The target is the molybdopterin synthase sulfur carrier subunit.

Target sequence: MIKVLFFASYRDRLGCDQLEVDAGVATVAALKEELAQRGELWKTILQDRKTLVAVNQVMTKDSASISDGDEVAFFPPVTGG

Starting minibinder sequence: MSAEGKVREASKMLKILKKAVHDPNLKDQDVLKSIYAAMAERYLELARMLPKMSKSQRRKAEKYMSGFFSLIESAAKKGNKHAQRALKVIIAAQ

A model of the two together, with the target as the first chain:
Amino acid sequence: MIKVLFFASYRDRLGCDQLEVDAGVATVAALKEELAQRGELWKTILQDRKTLVAVNQVMTKDSASISDGDEVAFFPPVTGG
Amino acid sequence: MSAEGKVREASKMLKILKKAVHDPNLKDQDVLKSIYAAMAERYLELARMLPKMSKSQRRKAEKYMSGFFSLIESAAKKGNKHAQRALKVIIAAQ
């Protein structure tokens, strides 16, 4: 199982703060593709090039490897006022 | 989202963002800019909710607010431009 977290406006827009994925996804990119299948808003958020991602509390890139038991967090970039 | 949920989110984000600003391999300036901006946003969101929180929630929220502020202030004092911008955002909102 991979635990997926959504922070800030992503949590509000999706109506979801967390979920678990038990697929054999090997990278953040593959996880994003799987989650994008959930709907148009999911696709929009996860395919946004500015979306930030952390694996096990370490910020990283879509190419990062993930394994069973990992925690993956997605959150929006913040534009200063 | 409830005050308890926002406090829980702030706790998780503080852990992630604290590690990120101390990660020597994280050099992408656009990402670093977003990290410090996210800290300021979390600080201000909690600040706006303090009057609606219980004593227990407020104590936790103030702890996490202090964590965000300390990370921003420390980096700003060392010349980090993203942290300086984030600090100005907090000050201007108060």
């Amino acid at each position: 199982m991979i635990k997926v977290l959504f922070f800030a406006s992503y949590r509000d827009r999706l109506g979801c703060d967390q979920l678990e994925v038990d697929a054999g996804v090997a990278t953040v990119a593959a996880l994003k593709e799987e989650l994008a299948q959930r709907g148009e808003l999911w696709k929009t958020i996860l395919q946004d090039r500015k979306t930030l991602v952390a694996v096990n509390q370490v910020m990283t890139k879509d190419s990062a490897s993930i394994s069973d038991g990992d925690e993956v967090a997605f959150f929006p970039p913040v534009t200063g006022g | 989202m409830s005050a308890e949920g926002k406090v829980r989110e702030a706790s998780k984000m503080l852990k992630i963002l604290k590690k990120a600003v101390h990660d020597p391999n994280l050099k992408d300036q656009d990402v670093l800019k977003s990290i410090y901006a996210a800290m300021a946003e979390r600080y201000l969101e909690l600040a706006r909710m303090l009057p609606k929180m219980s004593k227990s929630q407020r104590r936790k929220a103030e702890k996490y607010m202090s964590g965000f502020f300390s990370l921003i202030e420390s980096a700003a004092k060392k010349g980090n431009k993203h942290a300086q911008r984030a600090l100005k955002v907090i000050i201007a909102a108060q």

All structures and binding outcomes described here come from computation, and none has been measured.

Step 1 makes the binder mutation p.Ala38Leu, in helix 2, and predicted affinity rises sharply. Alanine only grazes target Val78, whereas leucine rests against both Val78 and Phe75. A medium-sized aliphatic side chain probably fills hydrophobic space that a methyl group leaves open. Although binder Glu9 loses its salt bridge to target Arg11, this variant becomes the working design.

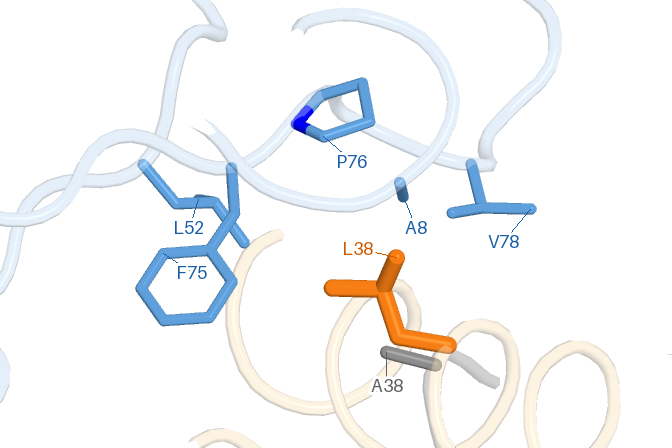
Binder p.Ala38Leu is shown with the old side chain in gray, the new in orange, and target residues including Phe75 and Val78 in blue. Dashes in these pictures mark polar contacts in a single prediction; the text counts only contacts that most of the models share.

Step 2 tries p.Glu9Ile in helix 1, a large predicted loss. Glutamate lies against target Phe7 and hydrogen-bonds to the backbone of Ala8. Isoleucine cannot make that bond, which may be the cause, but the variant cannot be placed reliably enough to read its contacts. Glu9 stays.

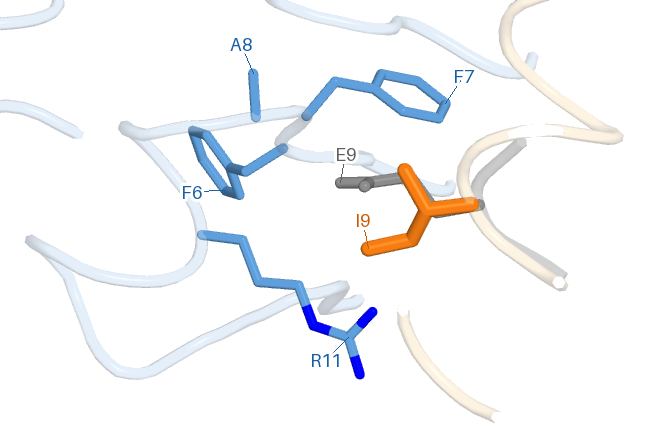
Binder p.Glu9Ile is shown with target Phe7, Ala8 and Arg11.

Step 3 combines p.Leu17Met and p.Glu41Arg, leaving predicted affinity about level. In helix 1, methionine meets target Phe75 more fully than leucine does; in helix 2, arginine touches target Val78 as glutamate did. Binder Glu9 regains its salt bridge, but binder Met13 and Val31 lose contact with target Phe75 and Leu52, respectively. These changes may cancel, and neither mutation is kept.

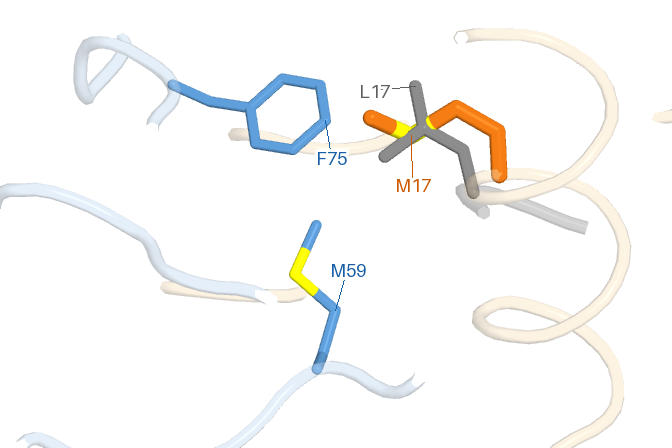
Binder p.Leu17Met appears beside target Met59 and Phe75.

In step 4, p.Leu17Phe outperforms the working design in silico and is carried forward. Leucine only skims target Met59 and Phe75, while the new ring settles against Phe75. A rigid aromatic side chain plausibly suits this aromatic neighbor. Some packing is lost elsewhere, but binder Ser34 gains target Leu52 and Pro77, and the Glu9 salt bridge returns.

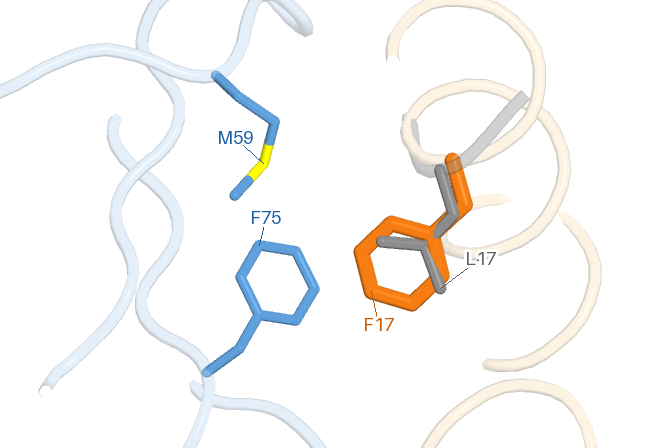
Binder p.Leu17Phe appears beside target Met59 and Phe75.

Step 5, p.Lys12Tyr in helix 1, is computed to be neutral. Lysine contacts target Phe7; tyrosine also reaches Leu5, Gln57 and Glu71, hydrogen-bonding to the last. A wider footprint thus need not raise predicted affinity, and Lys12 is retained.

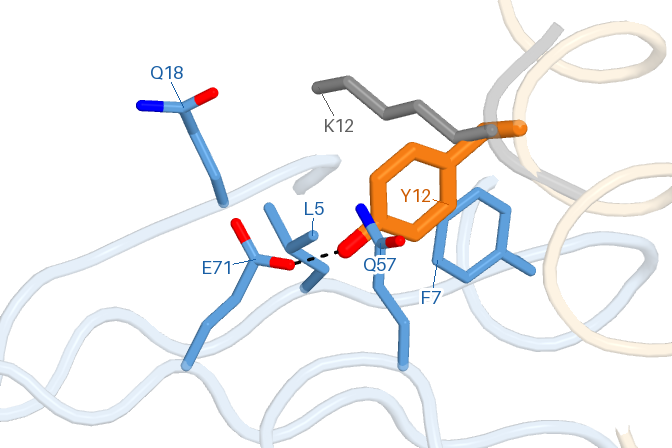
Binder p.Lys12Tyr is drawn with target Leu5, Phe7, Gln57 and Glu71.

Step 6 pairs p.Lys19Leu with p.Ser34Tyr, and predicted affinity falls. In helix 1, leucine gives up the lysine's hydrogen bond to target Gln57 and hardly reaches that residue. In helix 2, tyrosine keeps target Leu52 and Pro77 and adds Thr79, but loses the serine's contact with Val78, including a hydrogen bond to its backbone. Either lost bond could matter, and both mutations are dropped.

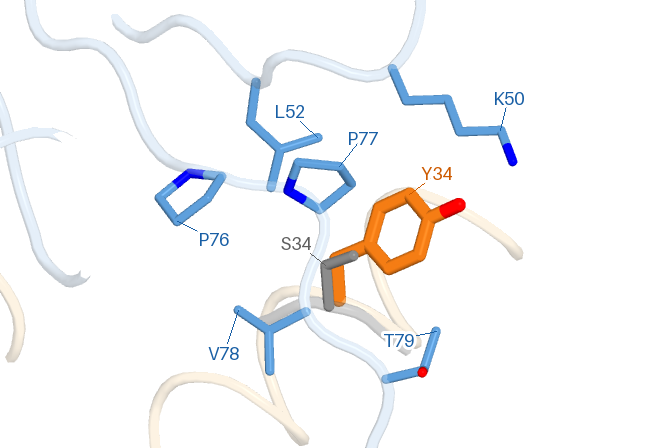
Binder p.Ser34Tyr is shown with target Leu52, Pro77, Val78 and Thr79.

Step 7 introduces p.Lys6Leu in helix 1, with no appreciable predicted change. It removes a positive charge near target Arg11, but leucine finds no consistent partner. That repulsion appears to cost little, and the working design stands.

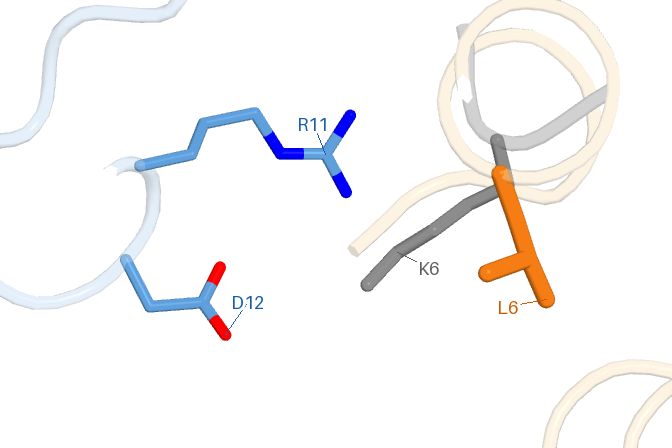
Binder p.Lys6Leu is drawn with target Arg11 and Asp12.

Step 8, p.Glu9Asp, is computed to be strongly unfavorable and is discarded. Aspartate preserves the contact with target Phe7, the hydrogen bond to Ala8 and the salt bridge to Arg11, but no longer nestles against that arginine. Binder Ser34 also loses target Pro77, and binder Arg42 loses target Ala8. Perhaps a side chain one methylene shorter can keep its polar bonds only by shifting the binder.

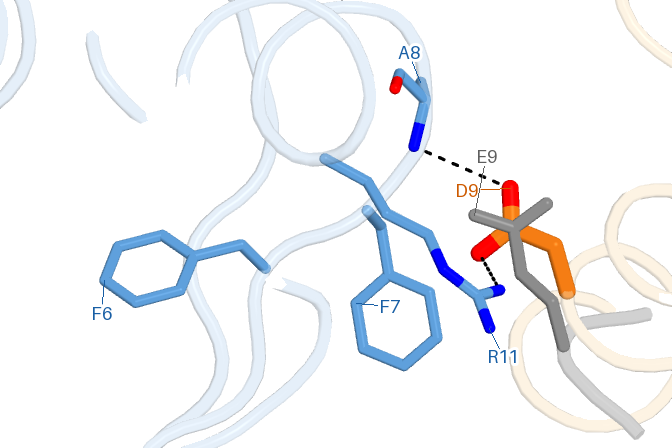
Binder p.Glu9Asp is shown with target Phe7, Ala8 and Arg11.

With p.Met13Trp in step 9, predicted affinity falls steeply. Both side chains reach from helix 1 to target Phe7 and Phe75, but with tryptophan, binder Phe17, Val31 and Ser34 lose target Phe75, Leu52 and Pro77, respectively. The bulky indole may prop the surfaces apart. Met13 stays.

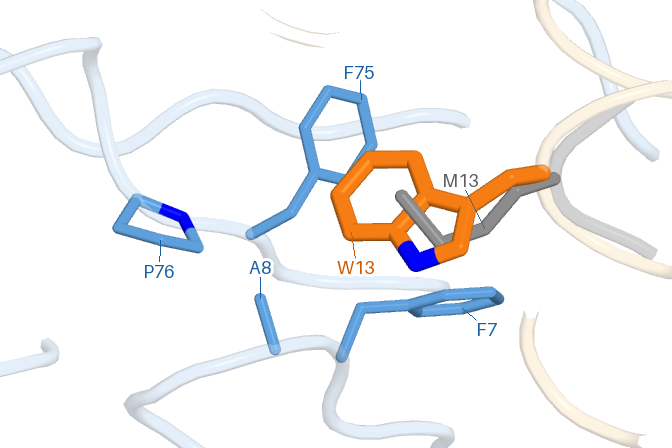
Binder p.Met13Trp appears with target Phe7 and Phe75.

Step 10 joins p.Ile16Met to p.Glu45Asp, and the pair underperforms by a wide margin in silico. Isoleucine, in helix 1, contacts target Gln57, Met59 and Phe75; methionine exchanges Met59 for Phe7 and Ala73. Neither acid at position 45, in helix 2, has a consistent partner here, while binder Arg42 leaves target Ala8 and approaches the like-charged Arg11. The two effects cannot be separated, and neither mutation is kept.

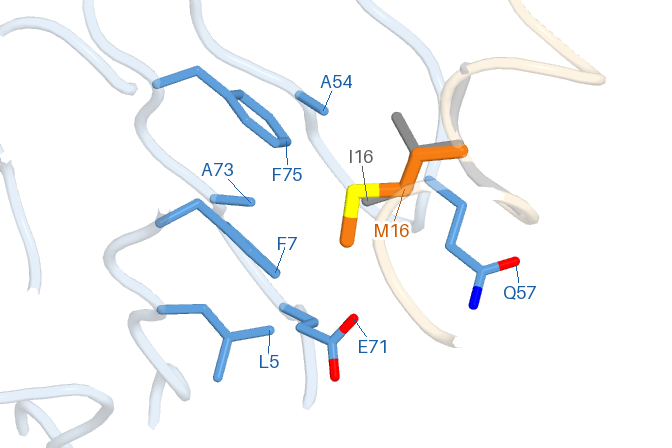
Binder p.Ile16Met is drawn with target Phe7, Gln57, Ala73 and Phe75.

Step 11 tests p.Leu38Glu, which brings a large predicted loss. Glutamate still touches target Val78, but probably pays for shedding water beside a nonpolar surface. Binder Ser34 also loses target Leu52, Pro77 and its hydrogen bond to Val78. Leu38 remains.

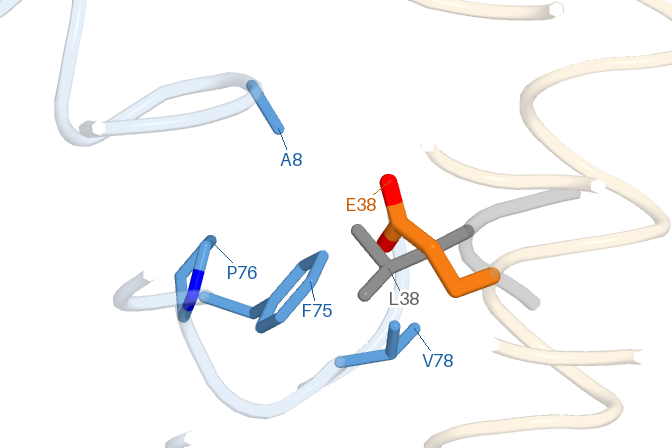
Binder p.Leu38Glu is shown with target Phe75, Pro76 and Val78.

In step 12, p.Leu38Tyr is computed to be highly unfavorable. Tyrosine keeps target Val78, adds Phe75 and Pro76, and hydrogen-bonds to the Pro76 backbone, so its own contacts do not explain the result. Binder Ser34 and Arg42 lose target Pro77 and Ala8, respectively, hinting that the ring is too large. The mutation is set aside.

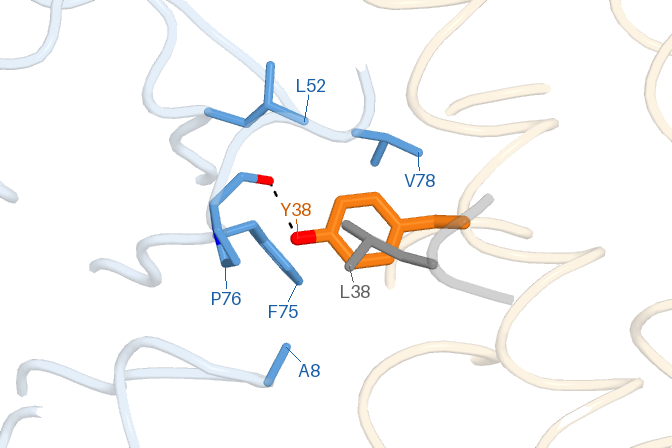
Binder p.Leu38Tyr is shown with target Phe75, Pro76 and Val78.

Step 13 makes p.Val31Ile in helix 2, which underperforms in silico. Valine sits against target Leu52, whereas isoleucine only brushes Leu52 and Met59. The extra carbon seems to spoil the fit, and Val31 stays.

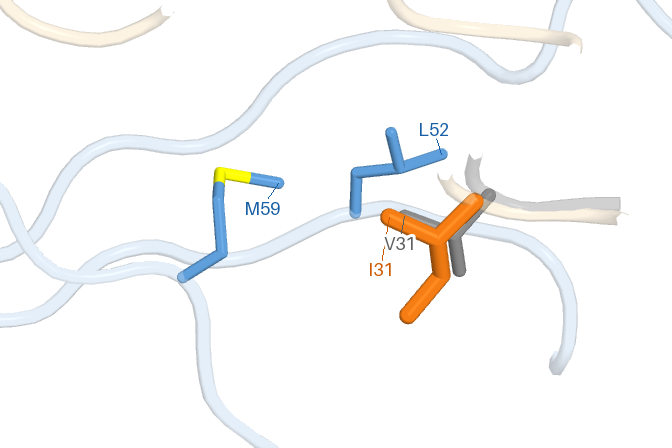
Binder p.Val31Ile appears beside target Leu52 and Met59.

Step 14 combines p.Lys6Leu and p.Arg42Gln for a predicted gain, and both enter the working design. Lys6 lay near target Arg11, and Arg42, in helix 2, against target Ala8; each replacement makes only glancing contact with Arg11. Binder Phe17 gains target Met59, Leu38 gains target Pro76, and Lys33 hydrogen-bonds to the backbone of target Gly80, though Met13 loses target Phe75. Since p.Lys6Leu alone was neutral, the comparison points to p.Arg42Gln, by itself or together with Leu6. Less positive charge around Arg11 is a plausible reason.

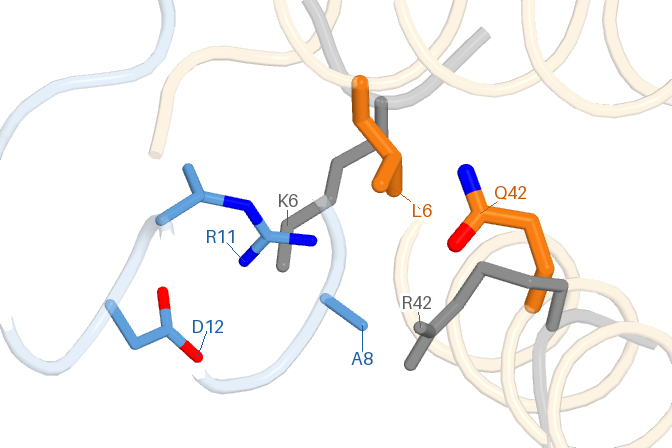
Binder p.Lys6Leu and p.Arg42Gln are drawn with target Ala8, Arg11 and Asp12.

Step 15 tries p.Lys15Leu in helix 1, and predicted affinity holds steady. Either side chain merely skims target Gln57, suggesting a peripheral position. The new Lys33 hydrogen bond and the contact of binder Ile35 with target Met59 disappear without evident cost. Lys15 is retained.

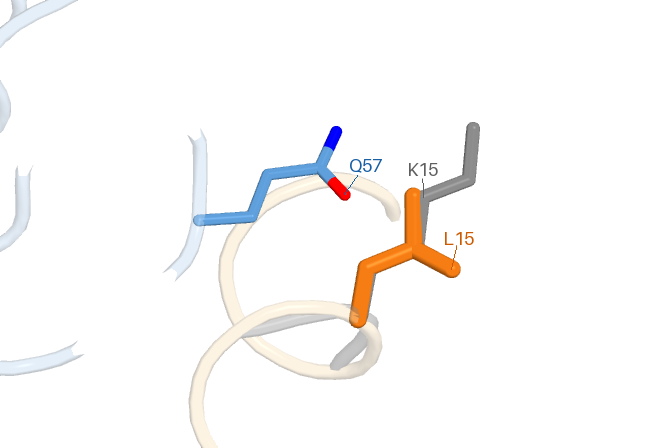
Binder p.Lys15Leu appears beside target Gln57.

In step 16, p.Met13Val is computed to be unfavorable and is dropped. Both residues touch target Phe7, so the contacts offer no explanation. Short, beta-branched valine may fill the space less well, and it is generally a poorer helix former.

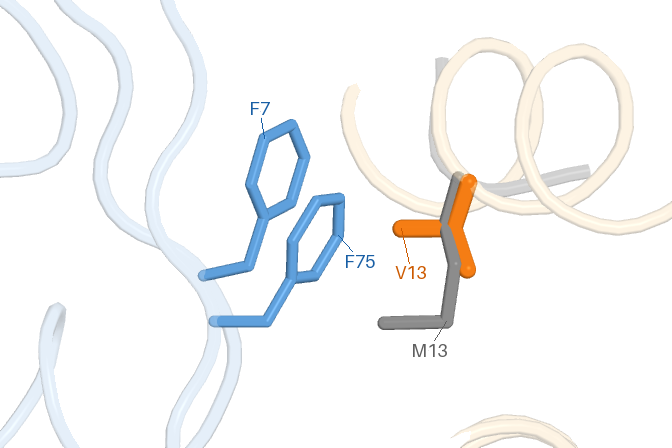
Binder p.Met13Val is shown with target Phe7 and Phe75.

Step 17, p.Met13Gln, roughly matches the working design in silico and is not adopted. Glutamine keeps the contact with target Phe7, and binder Leu38 regains target Phe75. Set beside tryptophan and valine, this suggests that methionine-like size and flexibility matter more here than hydrophobicity.

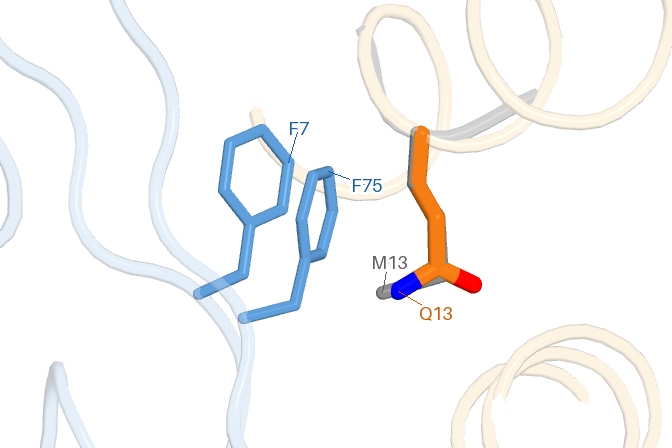
Binder p.Met13Gln is shown with target Phe7 and Phe75.

Step 18 places p.Arg85Lys in helix 4, with essentially no predicted change. Arginine grazes target Gly80 and Gly81; lysine contacts Gly81 and hydrogen-bonds to its backbone. A bond to this probably mobile chain end may be worth little, and Arg85 stays.

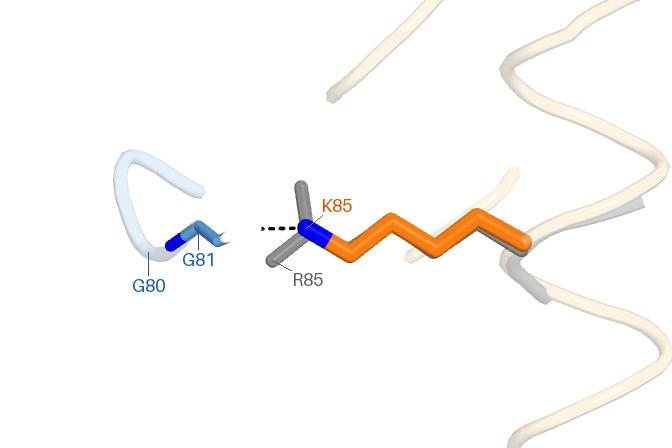
Binder p.Arg85Lys is drawn with target Gly80 and Gly81.

The best design overall carries p.Lys6Leu, p.Leu17Phe, p.Ala38Leu and p.Arg42Gln. It far outperforms the start in silico, and its interface is modelled with confidence.

Final sequence: MSAEGLVREASKMLKIFKKAVHDPNLKDQDVLKSIYALMAEQYLELARMLPKMSKSQRRKAEKYMSGFFSLIESAAKKGNKHAQRALKVIIAAQ

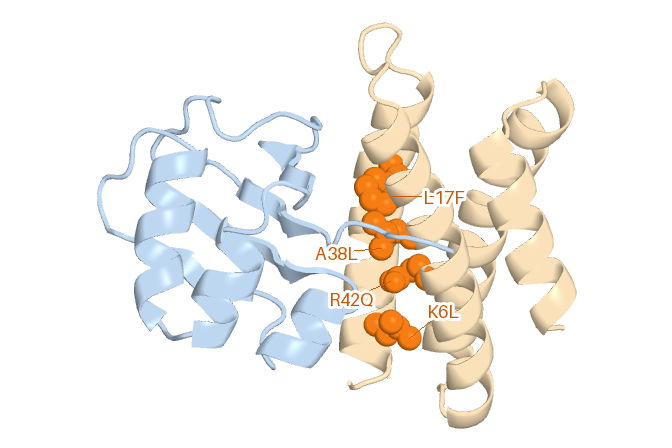
The whole final complex shows the target in pale blue, the binder in pale orange, and side chains that differ from the start as orange spheres.

Against this target, the predictions favor a closely fitted, largely hydrophobic face on binder helices 1 and 2. They prefer leucine at position 38, against target Pro76 and Val78, and phenylalanine at 17, which joins Ile16 against target Met59 and Phe75. Position 31 does better with valine than isoleucine, and position 13 suits a flexible methionine or glutamine beside target Phe7.

Among polar residues, the predictions favor glutamate at binder position 9, reaching the backbone of target Ala8 and the charge of Arg11, with neutral Leu6 and Gln42 nearby. Binder Ile16, Lys19, Ser34 and Glu45 are reasonable to retain, although they were changed only in pairs. Added contacts at 12 or 85 bring no predicted gain. The computed outcomes weigh most heavily against shortening or removing the acid at 9, placing a bulky ring at 13 or 38, and putting a negative charge at 38.